Interviewer: The surface this nanobody covers is a mostly helical face of a DUF1493 family protein from Spirosoma, where aromatic and aliphatic side chains lie beside polar ones.

The target sequence: MDELFTRLGQQWDETGFFGLLRDQNLRFDLGEQALEILKEIDFSELDQIPKQYISLLWFIPISMEWQGQRLADRTEKSILHQYIKLQSEILNELERILDVP

The starting nanobody: QVQLQESGGGLVEAGGSLRLSCLGSGLTSSLNLMGWFRQAPGKEREFVASIIWIDGFTNYADSVKGRFTISRDNAKNTVYLQMSSLKPEDTAVYYCAGMLSLRSFVWGQGTQVTVSS

Co-folded model of the target and the binder:
């Protein structure tokens, strides 16, 4: 089993960045860890994106967008700005990984 | 400009079936993923099912596998959720969502599904 796949999947667990975010528990330190995992992913030498990664990667954009909308109603502007910055960095890596604009 | 409109919700007895429809207007061919989410009272919104527009690849939450089927009709810009063997825990507002790009999303208004025991 791919170590990166396992580490990425753990981010969706109840102690991972995306898992905790579903409960509106925003942990920027864990978000930086999730970002570093994404930076390690490189499919540029493969003919196709591995299918097991698709389900973990394709839900990140919509999950962060949904949770960001929930945060906007109850979070200070500076914290929301930091969240949007992290979101943008994560999406930049996804654009690279998925070879999309 | 892009809008999603859900329909097909309602009250149904446990074990029954419903089909939800999500009609898109103002859509372009650039949608990469469409799907269904739901939110039960007092719970967070959760993923139900998705379909990748270009190749038809589907994905389901474990709680609905084998009971729900997502499908699309490209000519009608419509995504369907066929729900079978419904349980009271499936009671929720169901939302259709579309990913226009990694950074751009559209959500419907939601349709209520209530499953009575």
């Amino acid at each position: 089993m791919d170590e990166l796949f396992t580490r990425l999947g753990q981010q969706w667990d109840e102690t991972g960045f995306f898992g905790l975010l579903r409960d509106q528990n925003l942990r920027f330190d864990l978000g930086e860890q999730a970002l570093e995992i994404l930076k390690e992913i490189d499919f540029s030498e493969l003919d196709q994106i591995p299918k097991q990664y698709i389900s973990l990667l394709w839900f990140i954009p919509i999950s962060m967008e949904w949770q960001g909308q929930r945060l906007a109603d109850r979070t200070e502007k500076s914290i929301l700005h930091q969240y949007i910055k992290l979101q943008s960095e994560i999406l930049n890596e996804l654009e690279r990984i998925l070879d999309v604009p | 400009q892009v809008q999603l409109q859900e329909s097909g919700g309602g009250l149904v007895e446990a074990g029954g079936s419903l089909r939800l429809s999500c009609l898109g207007s103002g859509l372009t061919s650039s949608l990469n993923l469409m799907g269904w989410f739901r939110q039960a009272p007092g719970k967070e919104r959760e993923f139900v099912a998705s379909i990748i527009w270009i190749d038809g690849f589907t994905n389901y939450a474990d709680s609905v596998k084998g009971r729900f089927t997502i499908s699309r009709d490209n000519a009608k810009n419509t995504v369907y959720l066929q729900m079978s063997s419904l349980k009271p825990e499936d009671t929720a507002v169901y939302y259709c969502a579309g990913m226009l790009s990694l950074r751009s999303f559209v959500w419907g208004q939601g349709t209520q599904v209530t499953v009575s025991s």

How should I read the comparisons?

Designer: Every structure and binding outcome here is computed from a model of the interface, and none is measured. Each round mutates the parent, the best nanobody so far. Numbering is sequential along each chain, not an antibody scheme.

Interviewer: Round one changes phenylalanine 105 to methionine. What happens?

Designer: Phe105, in the CDR3 loop, rests against the target's Pro61, Ile62 and Glu65. The mutant underperforms in silico and is dropped. The model cannot place it reliably, so I can only infer that a flexible chain replaces a flat ring poorly.

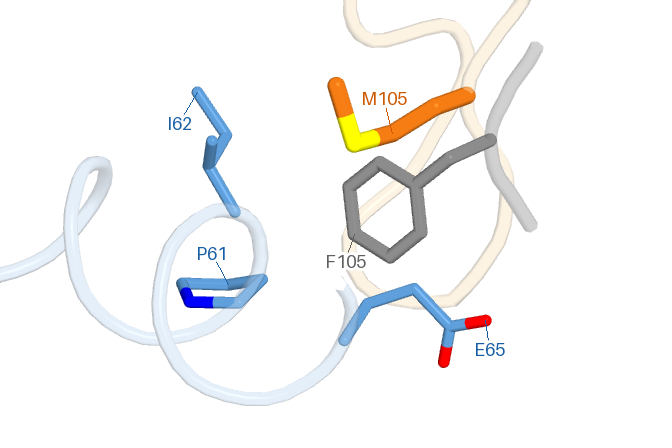
Phenylalanine 105 to methionine, with the old side chain gray, the new one orange, and target Pro61, Ile62 and Glu65 blue. These views use one predicted model apiece and draw its polar contacts as dashes; the discussion ignores those that don't recur across predictions.

Interviewer: What about asparagine 32 to leucine?

Designer: This CDR1 residue lies against the target's Trp58. Computed binding goes up, and the mutant becomes the parent. Leu32 meets the same tryptophan, and its hydrocarbon side chain probably suits the indole ring better than a polar amide does.

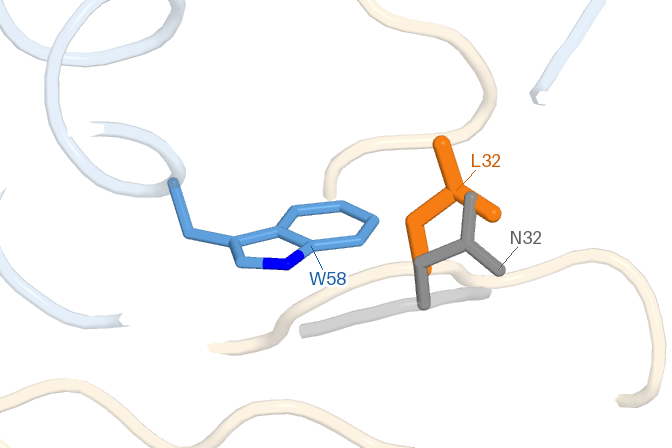
Asparagine 32 to leucine, beside target Trp58.

Interviewer: Round three takes phenylalanine 57 to isoleucine.

Designer: Phe57, in CDR2, contacts the target's Ile54. Computed binding is essentially unchanged, so the parent stays. Ile57 keeps that contact, which suggests that either hydrophobic shape will serve.

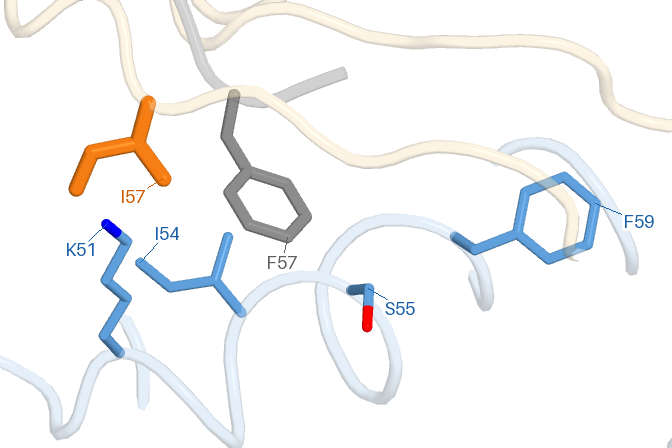
Phenylalanine 57 to isoleucine, with target Lys51, Ile54, Ser55 and Phe59.

Interviewer: And phenylalanine 105 to tyrosine?

Designer: This is again the ring on target Pro61, Ile62 and Glu65. The calculation rates the two about level, and Phe105 stays. Tyrosine still lies on Ile62 and Glu65 and hydrogen bonds to the Pro61 backbone, while binder Leu32 reaches target Val100. Keeping the ring seems sufficient, and the new bond may only repay the cost of taking the hydroxyl out of water.

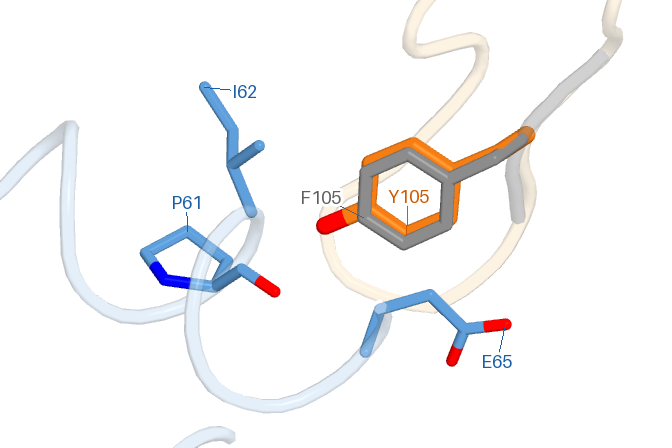
Phenylalanine 105 to tyrosine, against target Pro61, Ile62 and Glu65.

Interviewer: Round five changes methionine 34 to alanine.

Designer: Met34, in CDR1, has no lasting contact with the target. The mutation is favored by the calculation and carried forward. Ala34 makes no lasting contact either, but binder Arg103 gains a hydrogen bond to the backbone of target Ser88. The effect looks indirect, perhaps through how the loops settle.

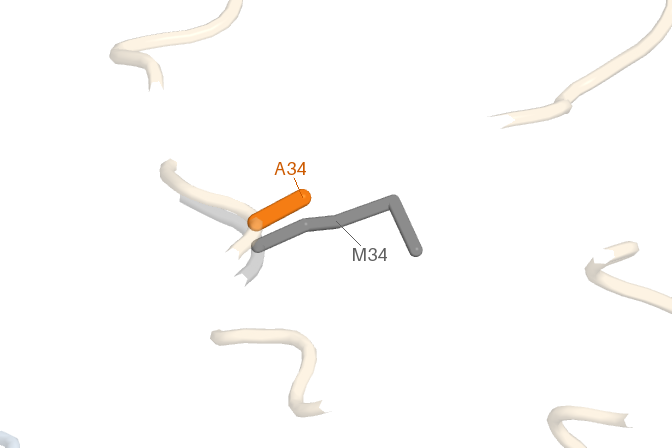
Methionine 34 to alanine, with no target residue near enough to draw.

Interviewer: Next come serine 29 to aspartate, leucine 33 to alanine and phenylalanine 57 to isoleucine, together.

Designer: In CDR1, Ser29 has no steady partner and Leu33 only grazes target Trp58. Phe57 now lies on target Ile54 and Ser55. The combination outperforms the parent in silico and replaces it.

Asp29 remains unengaged, Ala33 brushes target Ile62, and Ile57 holds only Ile54. Binder Phe47 picks up target Trp66 and binder Met99 picks up Ile62, while binder Phe37 leaves Ile62 and Arg103 loses its new backbone bond. A smaller residue at 33 may let its neighbors repack, but no single mutation can take the credit.

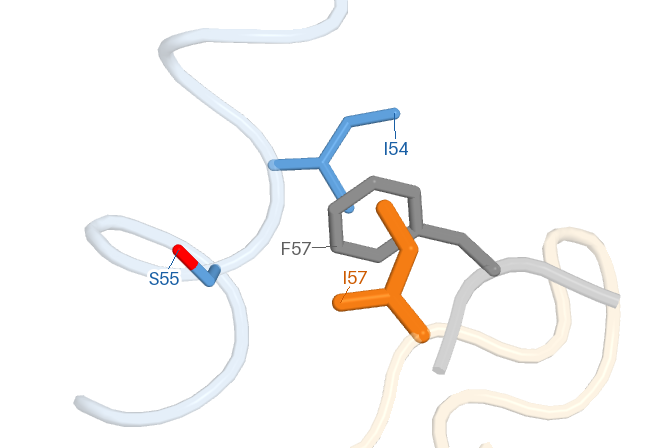
Phenylalanine 57 to isoleucine, beside target Ile54 and Ser55.

Interviewer: What does isoleucine 52 to phenylalanine do?

Designer: Ile52, in CDR2, sits against target Trp58. The result is a large predicted loss, so isoleucine stays. Phe52 spreads over target Ile54, Trp58 and Phe59, and target Ile62 trades binder Met99 for Phe37. The ring may crowd a region that already fits: touching more residues need not mean packing better.

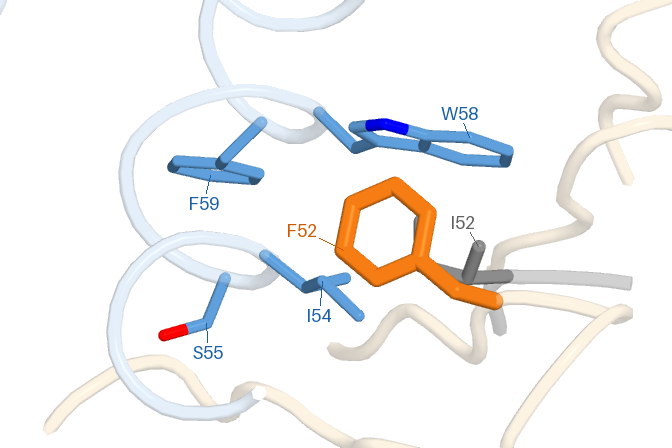
Isoleucine 52 to phenylalanine, among target Ile54, Ser55, Trp58 and Phe59.

Interviewer: Round eight combines aspartate 55 to valine, leucine 102 to tyrosine and arginine 103 to lysine.

Designer: Asp55, in CDR2, touches target Ile54. In CDR3, Leu102 nestles among target Trp58, Pro61, Leu94, Glu95, Leu98 and Val100. Arg103 hydrogen bonds to target Ser88 and Asn92, lies along Leu91 and forms a salt bridge with Glu95.

Computed binding goes down sharply, and all three are dropped. No dependable pose emerges. Tyrosine may be too large, and lysine keeps the charge without arginine's spread of hydrogen bond donors, but this round cannot separate the causes.

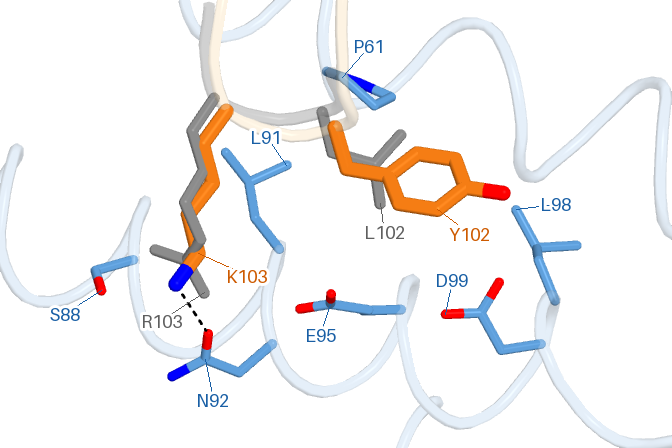
Leucine 102 to tyrosine and arginine 103 to lysine, with target residues including Pro61, Ser88, Asn92, Glu95 and Leu98.

Interviewer: How about asparagine 59 to serine with arginine 103 to phenylalanine?

Designer: The binder's Asn59, in CDR2, skims the target's Phe59, and Arg103 makes the polar network just described. By the model, this variant is far less likely to bind, and the parent stands. Ser59 settles against Phe59, while Phe103 retains only target Leu91. Binder Leu102 loses target Leu98. At target Trp66, binder Phe47 lets go and Arg45 swaps its backbone hydrogen bond for packing. Losing the polar bonds of Arg103 is a plausible cause, though not an isolated one.

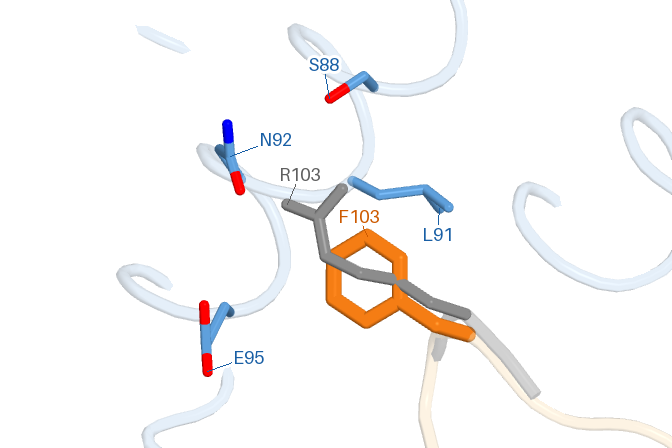
Arginine 103 to phenylalanine, with target Ser88, Leu91, Asn92 and Glu95.

Interviewer: Round ten takes phenylalanine 105 to isoleucine.

Designer: The parent's ring still covers target Pro61, Ile62 and Glu65. The mutation is strongly disfavored by the calculation and set aside. Ile105 reaches only Ile62, and the nanobody shifts. Its Leu32, Ala33 and Phe37 find new contacts, but Phe37 leaves target Trp66, binder Arg45 loses its backbone bond there, and binder Glu44 loses a salt bridge to target Arg74. A short, branched chain apparently cannot span the ring's footprint.

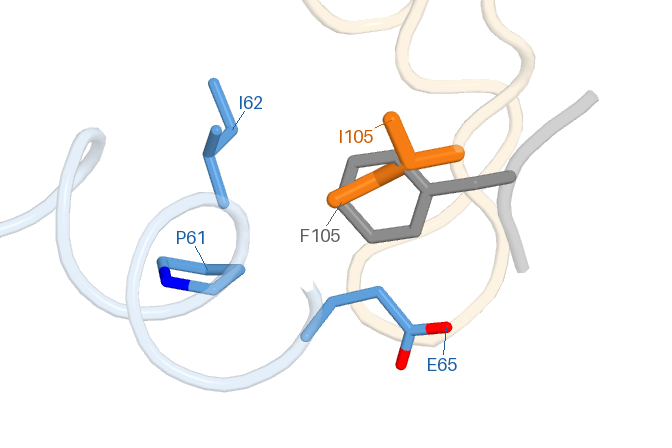
Phenylalanine 105 to isoleucine, near target Pro61, Ile62 and Glu65.

Interviewer: And serine 50 to glycine?

Designer: Ser50, in CDR2, lightly touches target Phe59 and Ile62. The mutant underperforms by a wide margin in silico and is not kept. Gly50 grazes only Phe59. Some packing appears elsewhere, but binder Phe47 loses target Trp66 and Arg103 loses target Ser88. Serine's faint contacts do not explain so large an effect; glycine may loosen the strand.

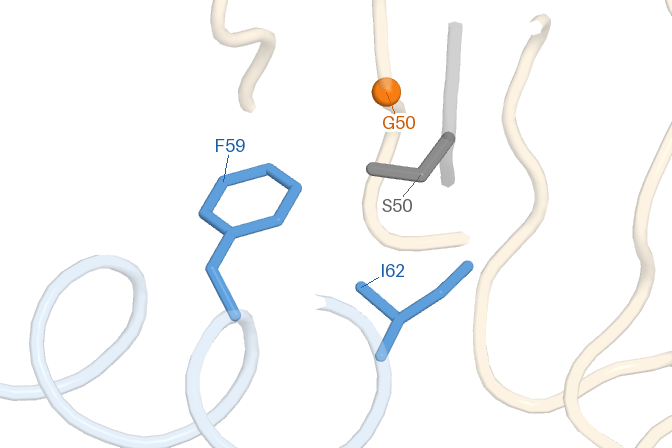
Serine 50 to glycine, near target Phe59 and Ile62.

Interviewer: Round twelve changes leucine 102 to tyrosine on its own.

Designer: Leu102 fills the mostly hydrophobic pocket that includes target Trp58, Leu94 and Leu98. The predicted loss is large, so leucine remains. The model finds no trustworthy arrangement, and I infer that the pocket has too little room for the ring and its hydroxyl. This mutation alone could account for round eight, which leaves the effect of Lys103 open.

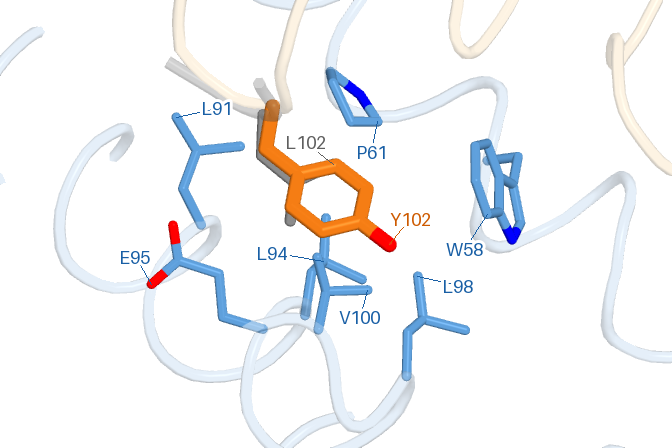
Leucine 102 to tyrosine, among target Trp58, Pro61, Leu91, Leu94, Glu95, Leu98 and Val100.

Interviewer: What about asparagine 59 to tyrosine, arginine 103 to tyrosine and phenylalanine 105 to arginine?

Designer: Asn59 brushes target Phe59, Arg103 bonds to target Ser88, Asn92 and Glu95, and Phe105 covers the patch around target Ile62. Computed binding falls steeply, leaving the parent in place. The pose is too uncertain to read. Disturbing the polar network while putting a charge on a largely nonpolar patch could be costly, but the shares are unknown.

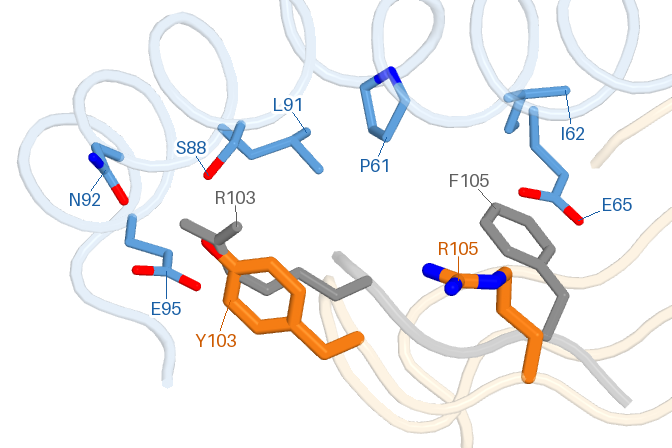
Arginine 103 to tyrosine and phenylalanine 105 to arginine, laid onto the parent's pose, with target Pro61, Ile62, Glu65, Ser88, Leu91, Asn92 and Glu95.

Interviewer: Round fourteen pairs isoleucine 57 to valine with leucine 102 to phenylalanine.

Designer: Ile57 touches target Ile54, and Leu102 occupies its pocket. The calculation disfavors the pair, and neither is kept. Both new residues retain the old partners, though binder Met99 loses target Ile62. An awkward fit for a ring at 102 would agree with the tyrosine result, but valine may contribute too.

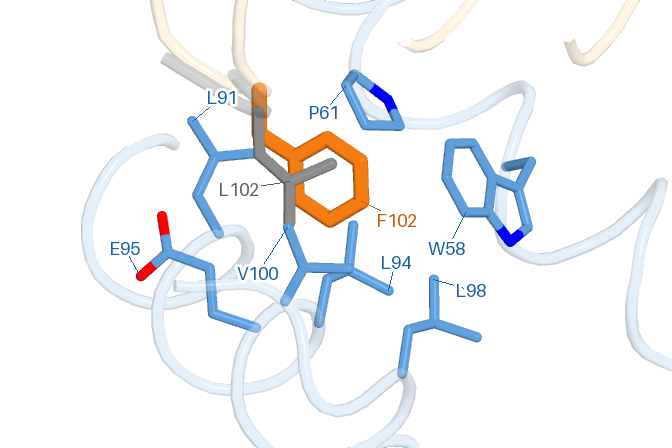
Leucine 102 to phenylalanine, with target residues including Trp58, Pro61, Leu94 and Leu98.

Interviewer: Then serine 50 to histidine with asparagine 59 to aspartate?

Designer: Both original residues skim target Phe59, and Ser50 also skims Ile62. The model makes this variant much less likely to bind, so it is discarded. His50 presses on Phe59 while Asp59 hardly reaches it. Target Trp66 exchanges packing with binder Phe47 for Arg45 and Trp107, and binder Met99 leaves Ile62. Either added bulk or a charge beside the aromatic ring could be responsible.

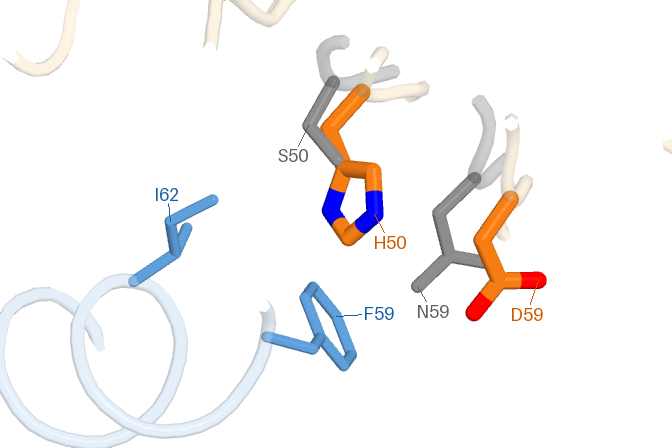
Serine 50 to histidine and asparagine 59 to aspartate, near target Phe59 and Ile62.

Interviewer: Round sixteen takes serine 50 to arginine.

Designer: Serine has just those light contacts with target Phe59 and Ile62. Computed binding goes far down, and Ser50 stays. Arg50 lies on Phe59, packing around target Trp66 rearranges as in the previous round, binder Arg45 loses its backbone bond, and binder Ile57 leaves target Ile54. Every variant at 50 parts binder Phe47 from Trp66, so serine may have the size and polarity to support that arrangement.

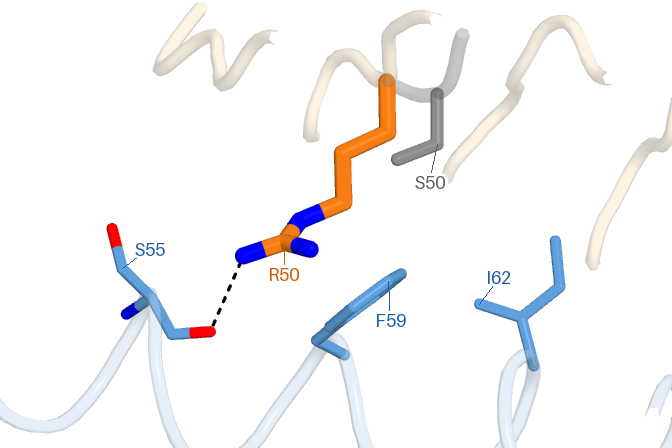
Serine 50 to arginine, with target Ser55, Phe59 and Ile62.

Interviewer: What of isoleucine 57 to phenylalanine with alanine 97 to leucine?

Designer: Ile57 contacts target Ile54, while Ala97, at the base of CDR3, has no stable target partner. This is a predicted gain, and both mutations enter the parent. Phe57 covers target Ile54 and Ser55, Leu97 just reaches target Ile62, and binder Phe37 regains Ile62. Leucine may fill space behind the interface. The tie at position 57 in round three points toward it, but that involves a different parent, so the credit stays shared.

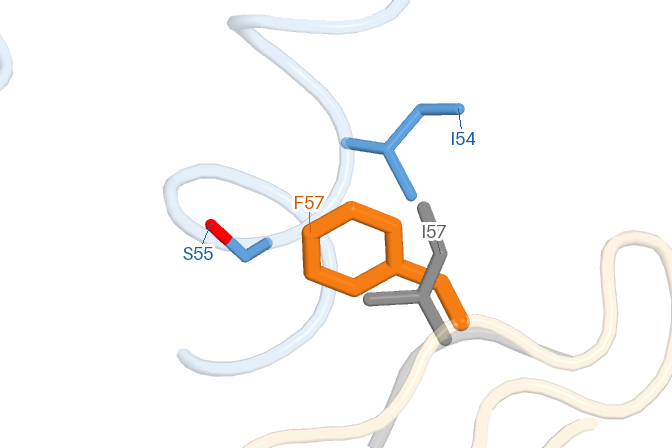
Isoleucine 57 to phenylalanine, beside target Ile54 and Ser55.

Interviewer: Round eighteen combines leucine 32 to histidine, alanine 33 to valine and phenylalanine 105 to leucine.

Designer: Leu32 rests on target Trp58, Ala33 grazes target Ile62, and Phe105 spans target Pro61, Ile62 and Glu65. The trio heavily underperforms in silico and is dropped. His32 keeps Trp58, Val33 meets Trp58 and Ile62, and Leu105 misses Pro61. Binder Ile52 and Leu97 gain packing, but Leu102 also loses Pro61, and Trp107 loses target Gln69. Removing the ring fits the earlier losses at 105, although the CDR1 mutations may matter as well.

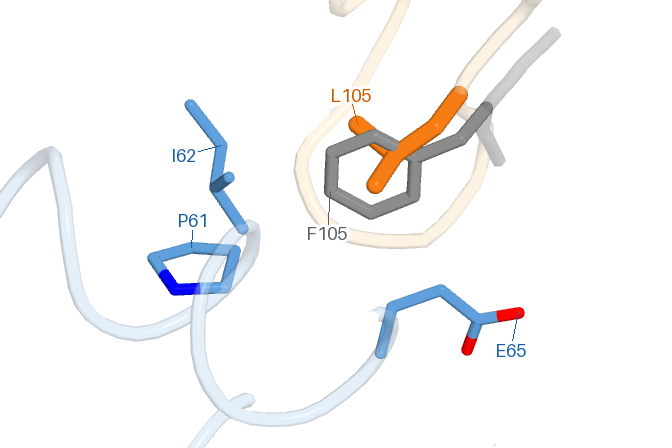
Phenylalanine 105 to leucine, against target Pro61, Ile62 and Glu65.

Interviewer: Which design comes out best overall?

Designer: The one from round seventeen, which far outperforms the start in silico and has a confidently modeled interface. It carries serine 29 to aspartate, asparagine 32 to leucine, leucine 33 to alanine, methionine 34 to alanine and alanine 97 to leucine. Position 57 is back to its original phenylalanine.

Its sequence: QVQLQESGGGLVEAGGSLRLSCLGSGLTDSLLAAGWFRQAPGKEREFVASIIWIDGFTNYADSVKGRFTISRDNAKNTVYLQMSSLKPEDTAVYYCLGMLSLRSFVWGQGTQVTVSS

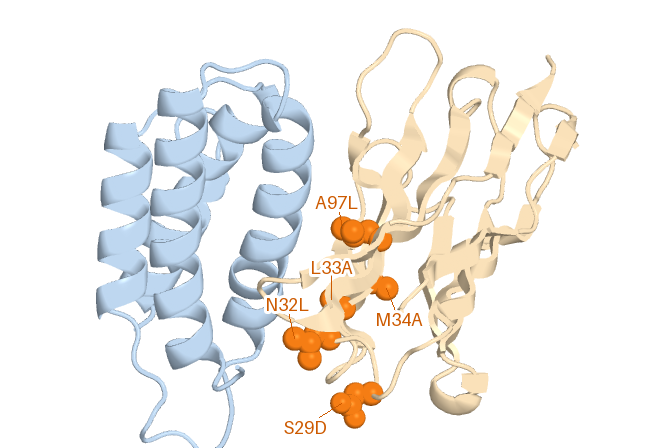
The whole final complex, with the target pale blue, the binder pale orange, and side chains that differ from the start as orange spheres.

Interviewer: So what does this target want from a binder?

Designer: The predictions favor closely fitted hydrophobic cover for its Trp58, Phe59, Pro61, Ile62 and Trp66, flanked by complementary charges. In the binder's CDR3, that means leucine in the pocket at 102 and an aromatic ring at 105, supported by Met99. Arg103 supplies bonds to target Ser88, Asn92 and Glu95, though it is never mutated alone. The framework, untested here, adds packing from Phe37, Phe47 and Trp107, a backbone bond from Arg45, and salt bridges from Glu44 to target Arg70 and Arg74.

In the other binder loops, the calculation prefers leucine at 32, alanine at 34, serine at 50 and isoleucine at 52, while 57 accepts phenylalanine or isoleucine. Asp29, Ala33 and Leu97 are favored only as parts of combinations. The predictions argue against rings at 52 or 102, removing the ring at 105, and either shrinking or enlarging Ser50.